# Designing a minibinder for an Arachis SKP1-like protein

Target, the SKP1-like protein from Arachis: MDKWPSSNLMGSPLKKIMLCSSEKEIFSVEEQVMVQHSVIINNMIEDGSYNHEESKIPLDCVDSKTLKKVIDYCTHHTHHHNDNQEDLEAWDAQFLNVDSNGLYDLLMAANYLEIRNLLDLIYGTIKNMIKGKKIDEIRRIFNIKDHGFTPEEEEQNRKEYPHFY

Starting binder: MSKKEEIKKEVEEQYKQAERRLKDYLKIFSESKLTEEEKEMMLNFLIKFFEKMEKALENGNPEKFKVALKIFNKLGELFLEIAEEKEK

Predicted complex (target, then binder):
Amino acid sequence: MDKWPSSNLMGSPLKKIMLCSSEKEIFSVEEQVMVQHSVIINNMIEDGSYNHEESKIPLDCVDSKTLKKVIDYCTHHTHHHNDNQEDLEAWDAQFLNVDSNGLYDLLMAANYLEIRNLLDLIYGTIKNMIKGKKIDEIRRIFNIKDHGFTPEEEEQNRKEYPHFY
Amino acid sequence: MSKKEEIKKEVEEQYKQAERRLKDYLKIFSESKLTEEEKEMMLNFLIKFFEKMEKALENGNPEKFKVALKIFNKLGELFLEIAEEKEK
Repeated sequence: MDKWPSSNLMGSPLKKIMLCSSEKEIFSVEEQVMVQHSVIINNMIEDGSYNHEESKIPLDCVDSKTLKKVIDYCTHHTHHHNDNQEDLEAWDAQFLNVDSNGLYDLLMAANYLEIRNLLDLIYGTIKNMIKGKKIDEIRRIFNIKDHGFTPEEEEQNRKEYPHFY
Repeated sequence: MSKKEEIKKEVEEQYKQAERRLKDYLKIFSESKLTEEEKEMMLNFLIKFFEKMEKALENGNPEKFKVALKIFNKLGELFLEIAEEKEK
């Protein structure tokens, strides 16, 4: 039966793990925060490949800004999992209030670390953006014209992709 | 062939398959009941992760390539589901 070590509630000794960003910045994080949410990190701990005294987990594909956001997500959802649904949804909405590059980087990091609840949140957010409730906001922010393919663009697509026509 | 060369060939083949899928999405979306807004947003997401695949291939980073490819495929599945809902 796998459950949280009871000693974490007493605060001593707390197990910490070290995460190393692409910029070589070290983030010391409670083990429970990361193993609860990241399949990749949990597998490293469970199979014994991580040594708490000597090891750093290199995350060469995740910059420091994005890693901090990932840690913030995992920390919040570890320590506030008993909050009511409305408070959790409000926090998640504020958490994803990022520019488009921040969203892309977070999606890459969540996939790299296999953080399923964060992936579900991001993909659900993208789905909602697409299905109309946030499209007008995105158009205003990025000044995107409401255009489809012009006749010239359609002709170009036909020429570039003849096997579809 | 060395293991490095096998991984490089696999990644290059997956890249060509992803390029084919992107062309398929262009055709499917052009024939769909999706609004032009929806098409533009969907293509922007797909193209962004396709560009991340290209950069990873250029930089010789197969781990980053595989992550970008996984996201590209998942987004494609999500967008096809949205398009199918519109046809109903």

Every structure and outcome described here is a computational prediction, with no measurement behind it.

## Round 1: L78M

The mutation L78M changes a leucine in the binder's helix 3 that rests against target K127. The result is far superior by the score and becomes the template, the design on which further mutations are made.

M78 keeps K127 and also reaches target Y123 and I126. Methionine is longer and more flexible than leucine, which probably lets it cover more of this nonpolar surface. Contacts also rearrange along binder helix 2, so the benefit may not be entirely local.

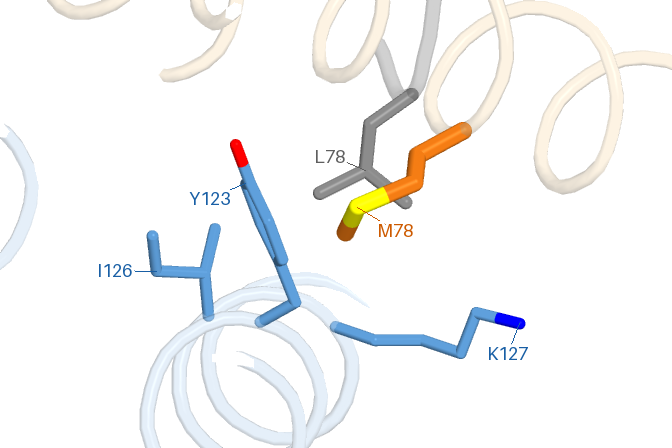
L78M beside target Y123, I126 and K127, with the old side chain in gray, the new one in orange and target residues in blue. Each close-up shows one of several predicted models, with close polar atoms joined by dashes; the description keeps to bonds found in a majority of the models.

## Round 2: K48V and E81D

Binder K48, in helix 2, lies against target Y104, while E81, in helix 3, grazes target K127. With K48V and E81D together, the design is far inferior by the score, and the template stays.

V48 still meets Y104, but D81 has no lasting target contact. Valine and aspartate both favor helices less than the residues they replace, which may contribute. The modest contact changes do not explain so large a drop, and neither mutation can be blamed alone.

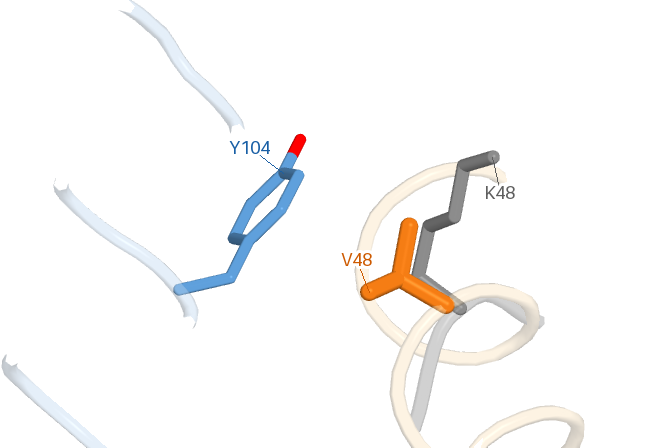
K48V shown with target Y104.

## Round 3: V67L

V67L enlarges a helix 3 side chain that sits against target M108 and Y112. By the score, this variant is inferior, and valine is retained.

L67 keeps those neighbors and adds target C61 and N111. Touching more residues does not guarantee a better fit: the larger side chain may crowd a space that valine already fills well.

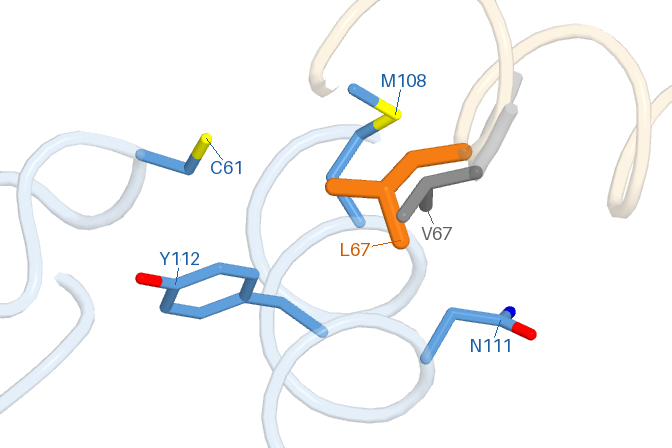
V67L among target C61, M108, N111 and Y112.

## Round 4: M41L

In helix 2, binder M41 contacts target M129, I130, I138 and F142. Replacing it with leucine gives a design that is superior by the score, and M41L enters the template.

L41 holds only M129 and I130, while binder N44 gains target F149 and binder F45 loses target F142. The contacts offer no clear explanation. One possibility is that leucine supplies the needed hydrophobic surface with less flexibility to give up on binding.

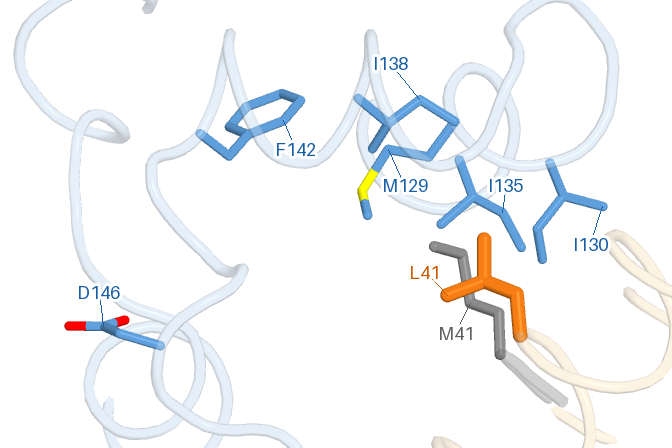
M41L with target M129, I130, I135, I138, F142 and D146.

## Round 5: E38Q

Binder E38, also in helix 2, only brushes target I130. E38Q proves superior by the score and is carried forward.

Q38 forms a hydrogen bond to the backbone of I130, although binder E37 loses contact with target I135. Glutamine's amide can donate a hydrogen bond to a backbone carbonyl, which a charged glutamate cannot. That ability probably accounts for the gain.

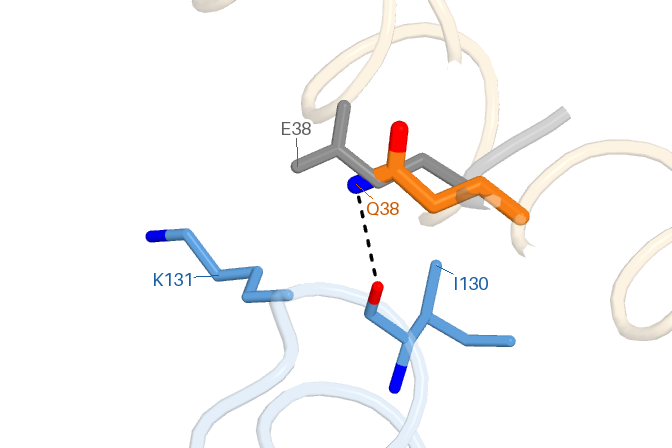
E38Q next to target I130 and K131.

## Round 6: L22M and E40M

This round pairs L22M in helix 1 with E40M in helix 2. Binder L22 is in marginal contact with target Y161, and E40 has no consistent partner on the target. The pair is about level with the template by the score and is not adopted.

M22 settles against Y161, and M40 just reaches target E154. Extra nonpolar surface at these peripheral sites appears to add little, though opposing effects could be hidden in the pair.

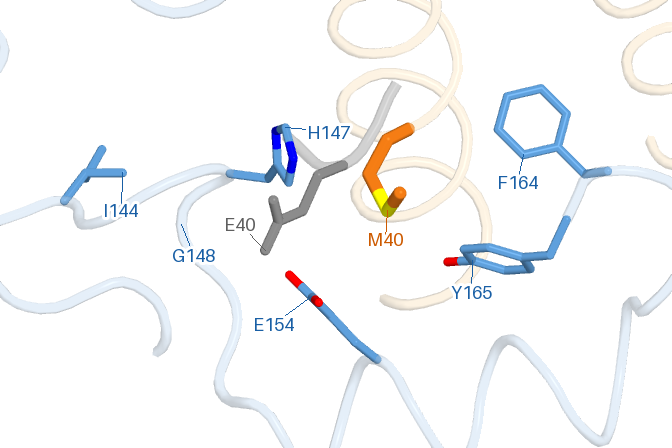
E40M with target I144, H147, G148, E154, F164 and Y165.

## Round 7: F49L

The ring of binder F49, in helix 2, lies against target Y104, L107 and M108. The score marks F49L as far inferior, so phenylalanine remains.

L49 touches only Y104, and a new hydrogen bond from binder K48 to target N101 does not compensate. Leucine is hydrophobic too, but it seems too small to span this patch, leaving L107 and M108 less well covered.

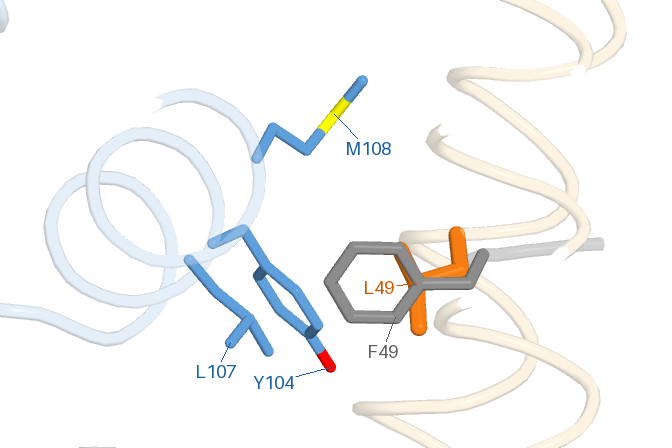
F49L facing target Y104, L107 and M108.

## Round 8: E19K and K70R

Binder E19, in helix 1, makes no persistent target contact, and K70, in helix 3, skims target N111. The combination of E19K and K70R is superior by the score, and both join the template.

K19 remains off the interface, and R70 still only skims N111. Elsewhere, binder E37 regains target I135 and binder K64 meets target M108. The mutated residues' own contacts do not explain the gain. Altered charge or helix stability may matter, but the credit cannot be divided between the mutations.

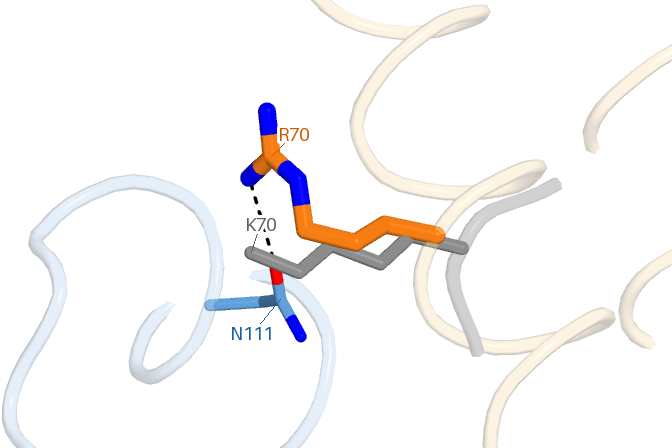
K70R near target N111.

## Round 9: E40A

In the current template, binder E40 lightly touches target R139 and F164. Trimming it to alanine leaves the design essentially unchanged by the score, and E40A is set aside.

A40 has no stable target contact. Binder N44 gains a hydrogen bond to target Y104, while binder K64 loses target M108. Together with round 6, this suggests that little depends on the side chain at position 40.

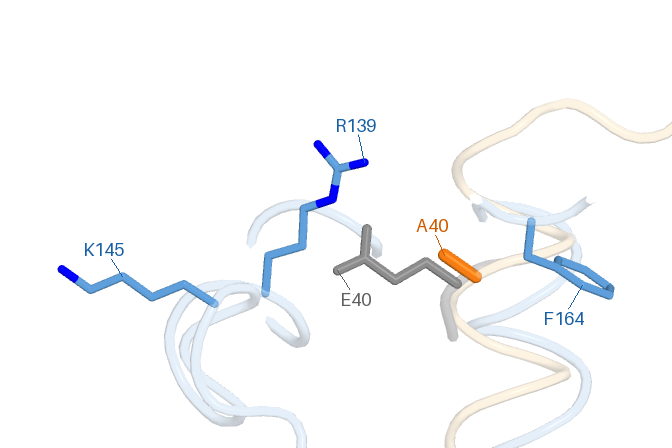
E40A with target R139, K145 and F164.

## Round 10: L41Q

Binder L41 now nestles against target M129, I130 and I144. L41Q, which puts a polar amide there, is inferior by the score, and the template keeps leucine.

Q41 retains only I130. The binder shifts on the target, with its L26 losing target F164 and its E37 losing target I135. An amide is probably a poor match for these nonpolar neighbors. Among the residues tried here, the predictions prefer leucine to both methionine and glutamine.

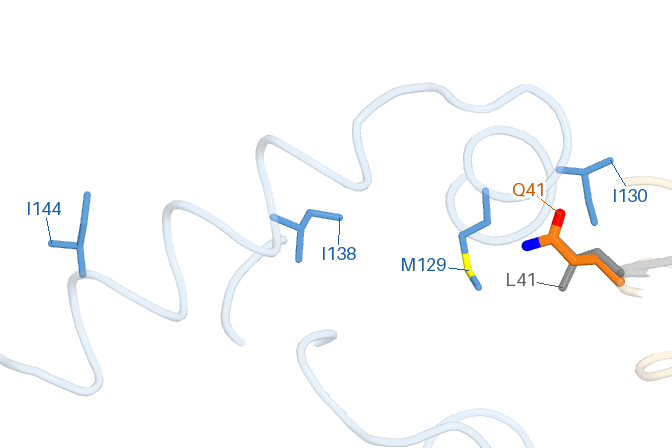
L41Q among target M129, I130, I138 and I144.

## Round 11: L26K

L26K places a charge in helix 1, where binder L26 leans on target Y161 and F164. The variant is comparable to the template by the score and is not kept.

K26 has no regular contact with the target, and binder K64 again loses target M108. Since giving up the aromatic neighbors costs so little, this part of helix 1 is probably a minor contributor.

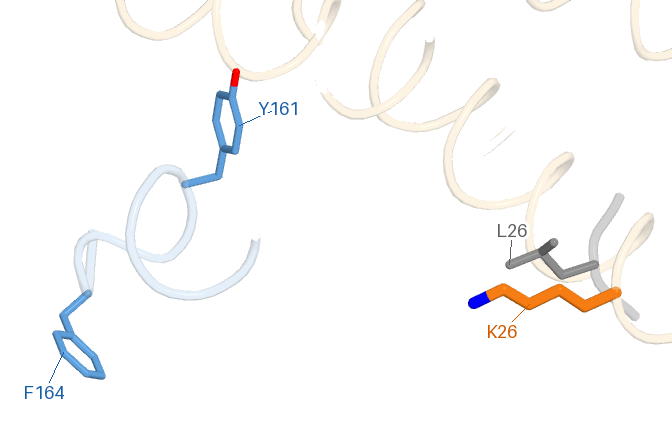
L26K beside target Y161 and F164.

## Round 12: E37R and I47V

Both mutations fall in binder helix 2, where E37 contacts target I135 and I47 contacts target F149. By the score, the double mutant is neither superior nor inferior, so the template stands.

R37 still lies against I135, whereas the shorter V47 no longer holds F149. Unless the effects cancel, neither the sign of the charge at 37 nor the contact at 47 seems important.

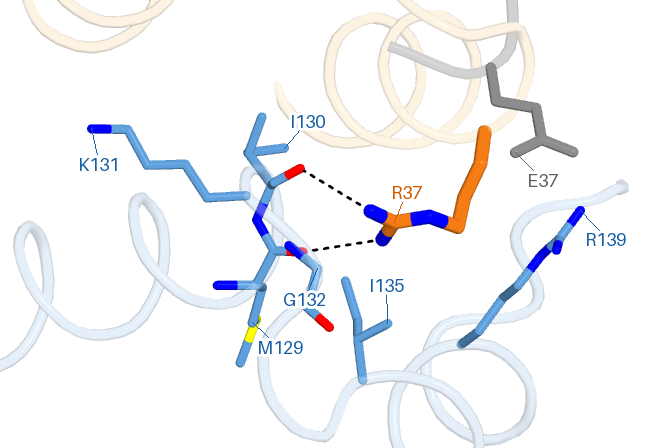
E37R with target M129, I130, K131, G132, I135 and R139.

## Round 13: L43M

Binder L43, in helix 2, rests on target F164 and Y165. L43M comes out roughly equal by the score and is not carried forward.

M43 keeps F164 but loses Y165. Meanwhile, binder L26 meets target H163, binder E40 meets target H147, and binder K48 hydrogen-bonds to the backbone of target G148. These contacts near the target's C-terminal end appear to rearrange with little net effect.

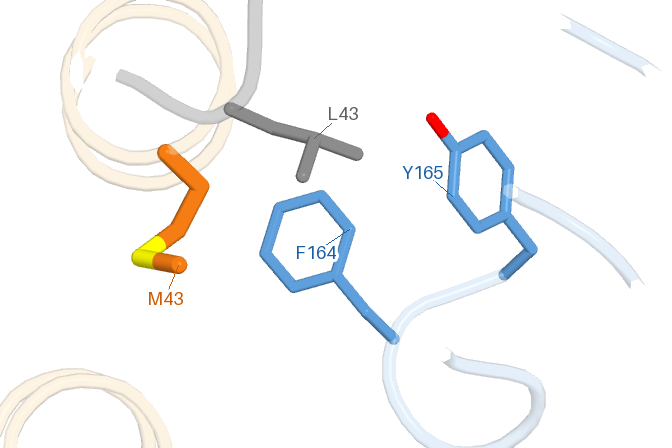
L43M next to target F164 and Y165.

## Round 14: F49Y

F49Y adds a hydroxyl to the binder ring that covers target Y104, L107 and M108. The score shows no appreciable change, and the template retains F49.

Y49 preserves those contacts and hydrogen-bonds to the backbone of Y104. The binder also shifts, losing contacts that include the one between its M78 and target Y123, which may offset the new bond. Alongside round 7, this suggests that a large aromatic ring is what suits position 49.

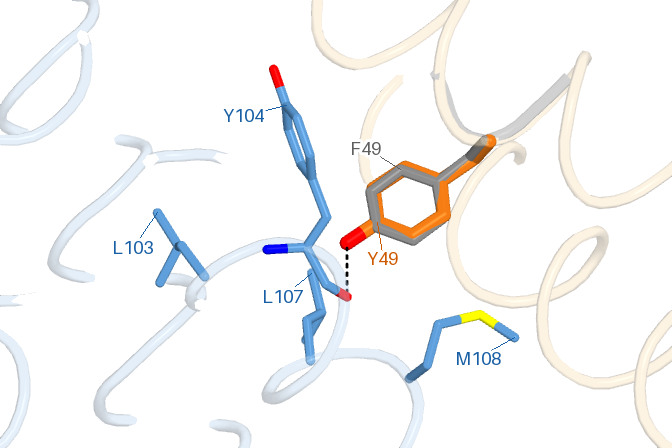
F49Y with target L103, Y104, L107 and M108, with the old binder laid onto the new pose.

## Round 15: L43Q and K74Y

Binder L43 contacts target F164 and Y165, and binder K74, in helix 3, runs alongside target Y123. The design with L43Q and K74Y is on a par with the template by the score, and neither mutation is kept.

Q43 has no sustained target contact, while Y74 stays against Y123. Position 43 again looks tolerant, although a gain from the tyrosine could be masking a loss there.

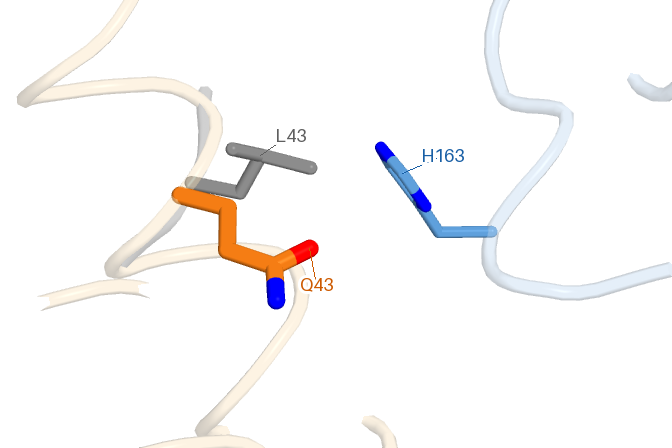
L43Q near target H163, with the old binder laid onto the new pose.

## The resulting design

The best design is the template from round 8, carrying E19K, E38Q, M41L, K70R and L78M. It is far superior to the starting binder by the score, and its interface is predicted with confidence.

Final sequence: MSKKEEIKKEVEEQYKQAKRRLKDYLKIFSESKLTEEQKELMLNFLIKFFEKMEKALENGNPEKFKVALRIFNKLGEMFLEIAEEKEK

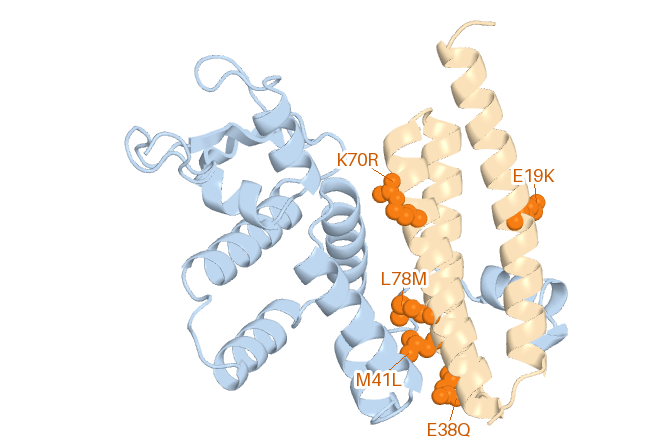
The whole final complex, with the target in pale blue, the binder in pale orange and the side chains that differ from the start as orange spheres.

## What this target wants from a binder

The predictions favor a hydrophobic face on binder helices 2 and 3, covering the target's helical surface from Y104 to Y112 and from Y123 to I130. They favor an aromatic ring at binder position 49, leucine at 41, a compact valine at 67 and a flexible methionine at 78. Binder M42, F45, A68, I71, L75, F79 and I82 complete this face in the model, though none was varied.

Among polar contacts, the predictions favor glutamine at 38, which hydrogen-bonds to the backbone of target I130. Modelled salt bridges, also untested, join binder K52 to target D105 and binder E85 to target K131. K19 and R70 are supported only as a pair.

The changes to avoid, according to the predictions, are shrinking position 49 to leucine, enlarging 67 to leucine, putting polar glutamine at 41, and combining K48V with E81D. Binder positions 22, 26, 37, 40, 43 and 47 appear tolerant of the changes tried, and contacts with the target's C-terminal stretch seem to matter less than a close fit on its hydrophobic helices.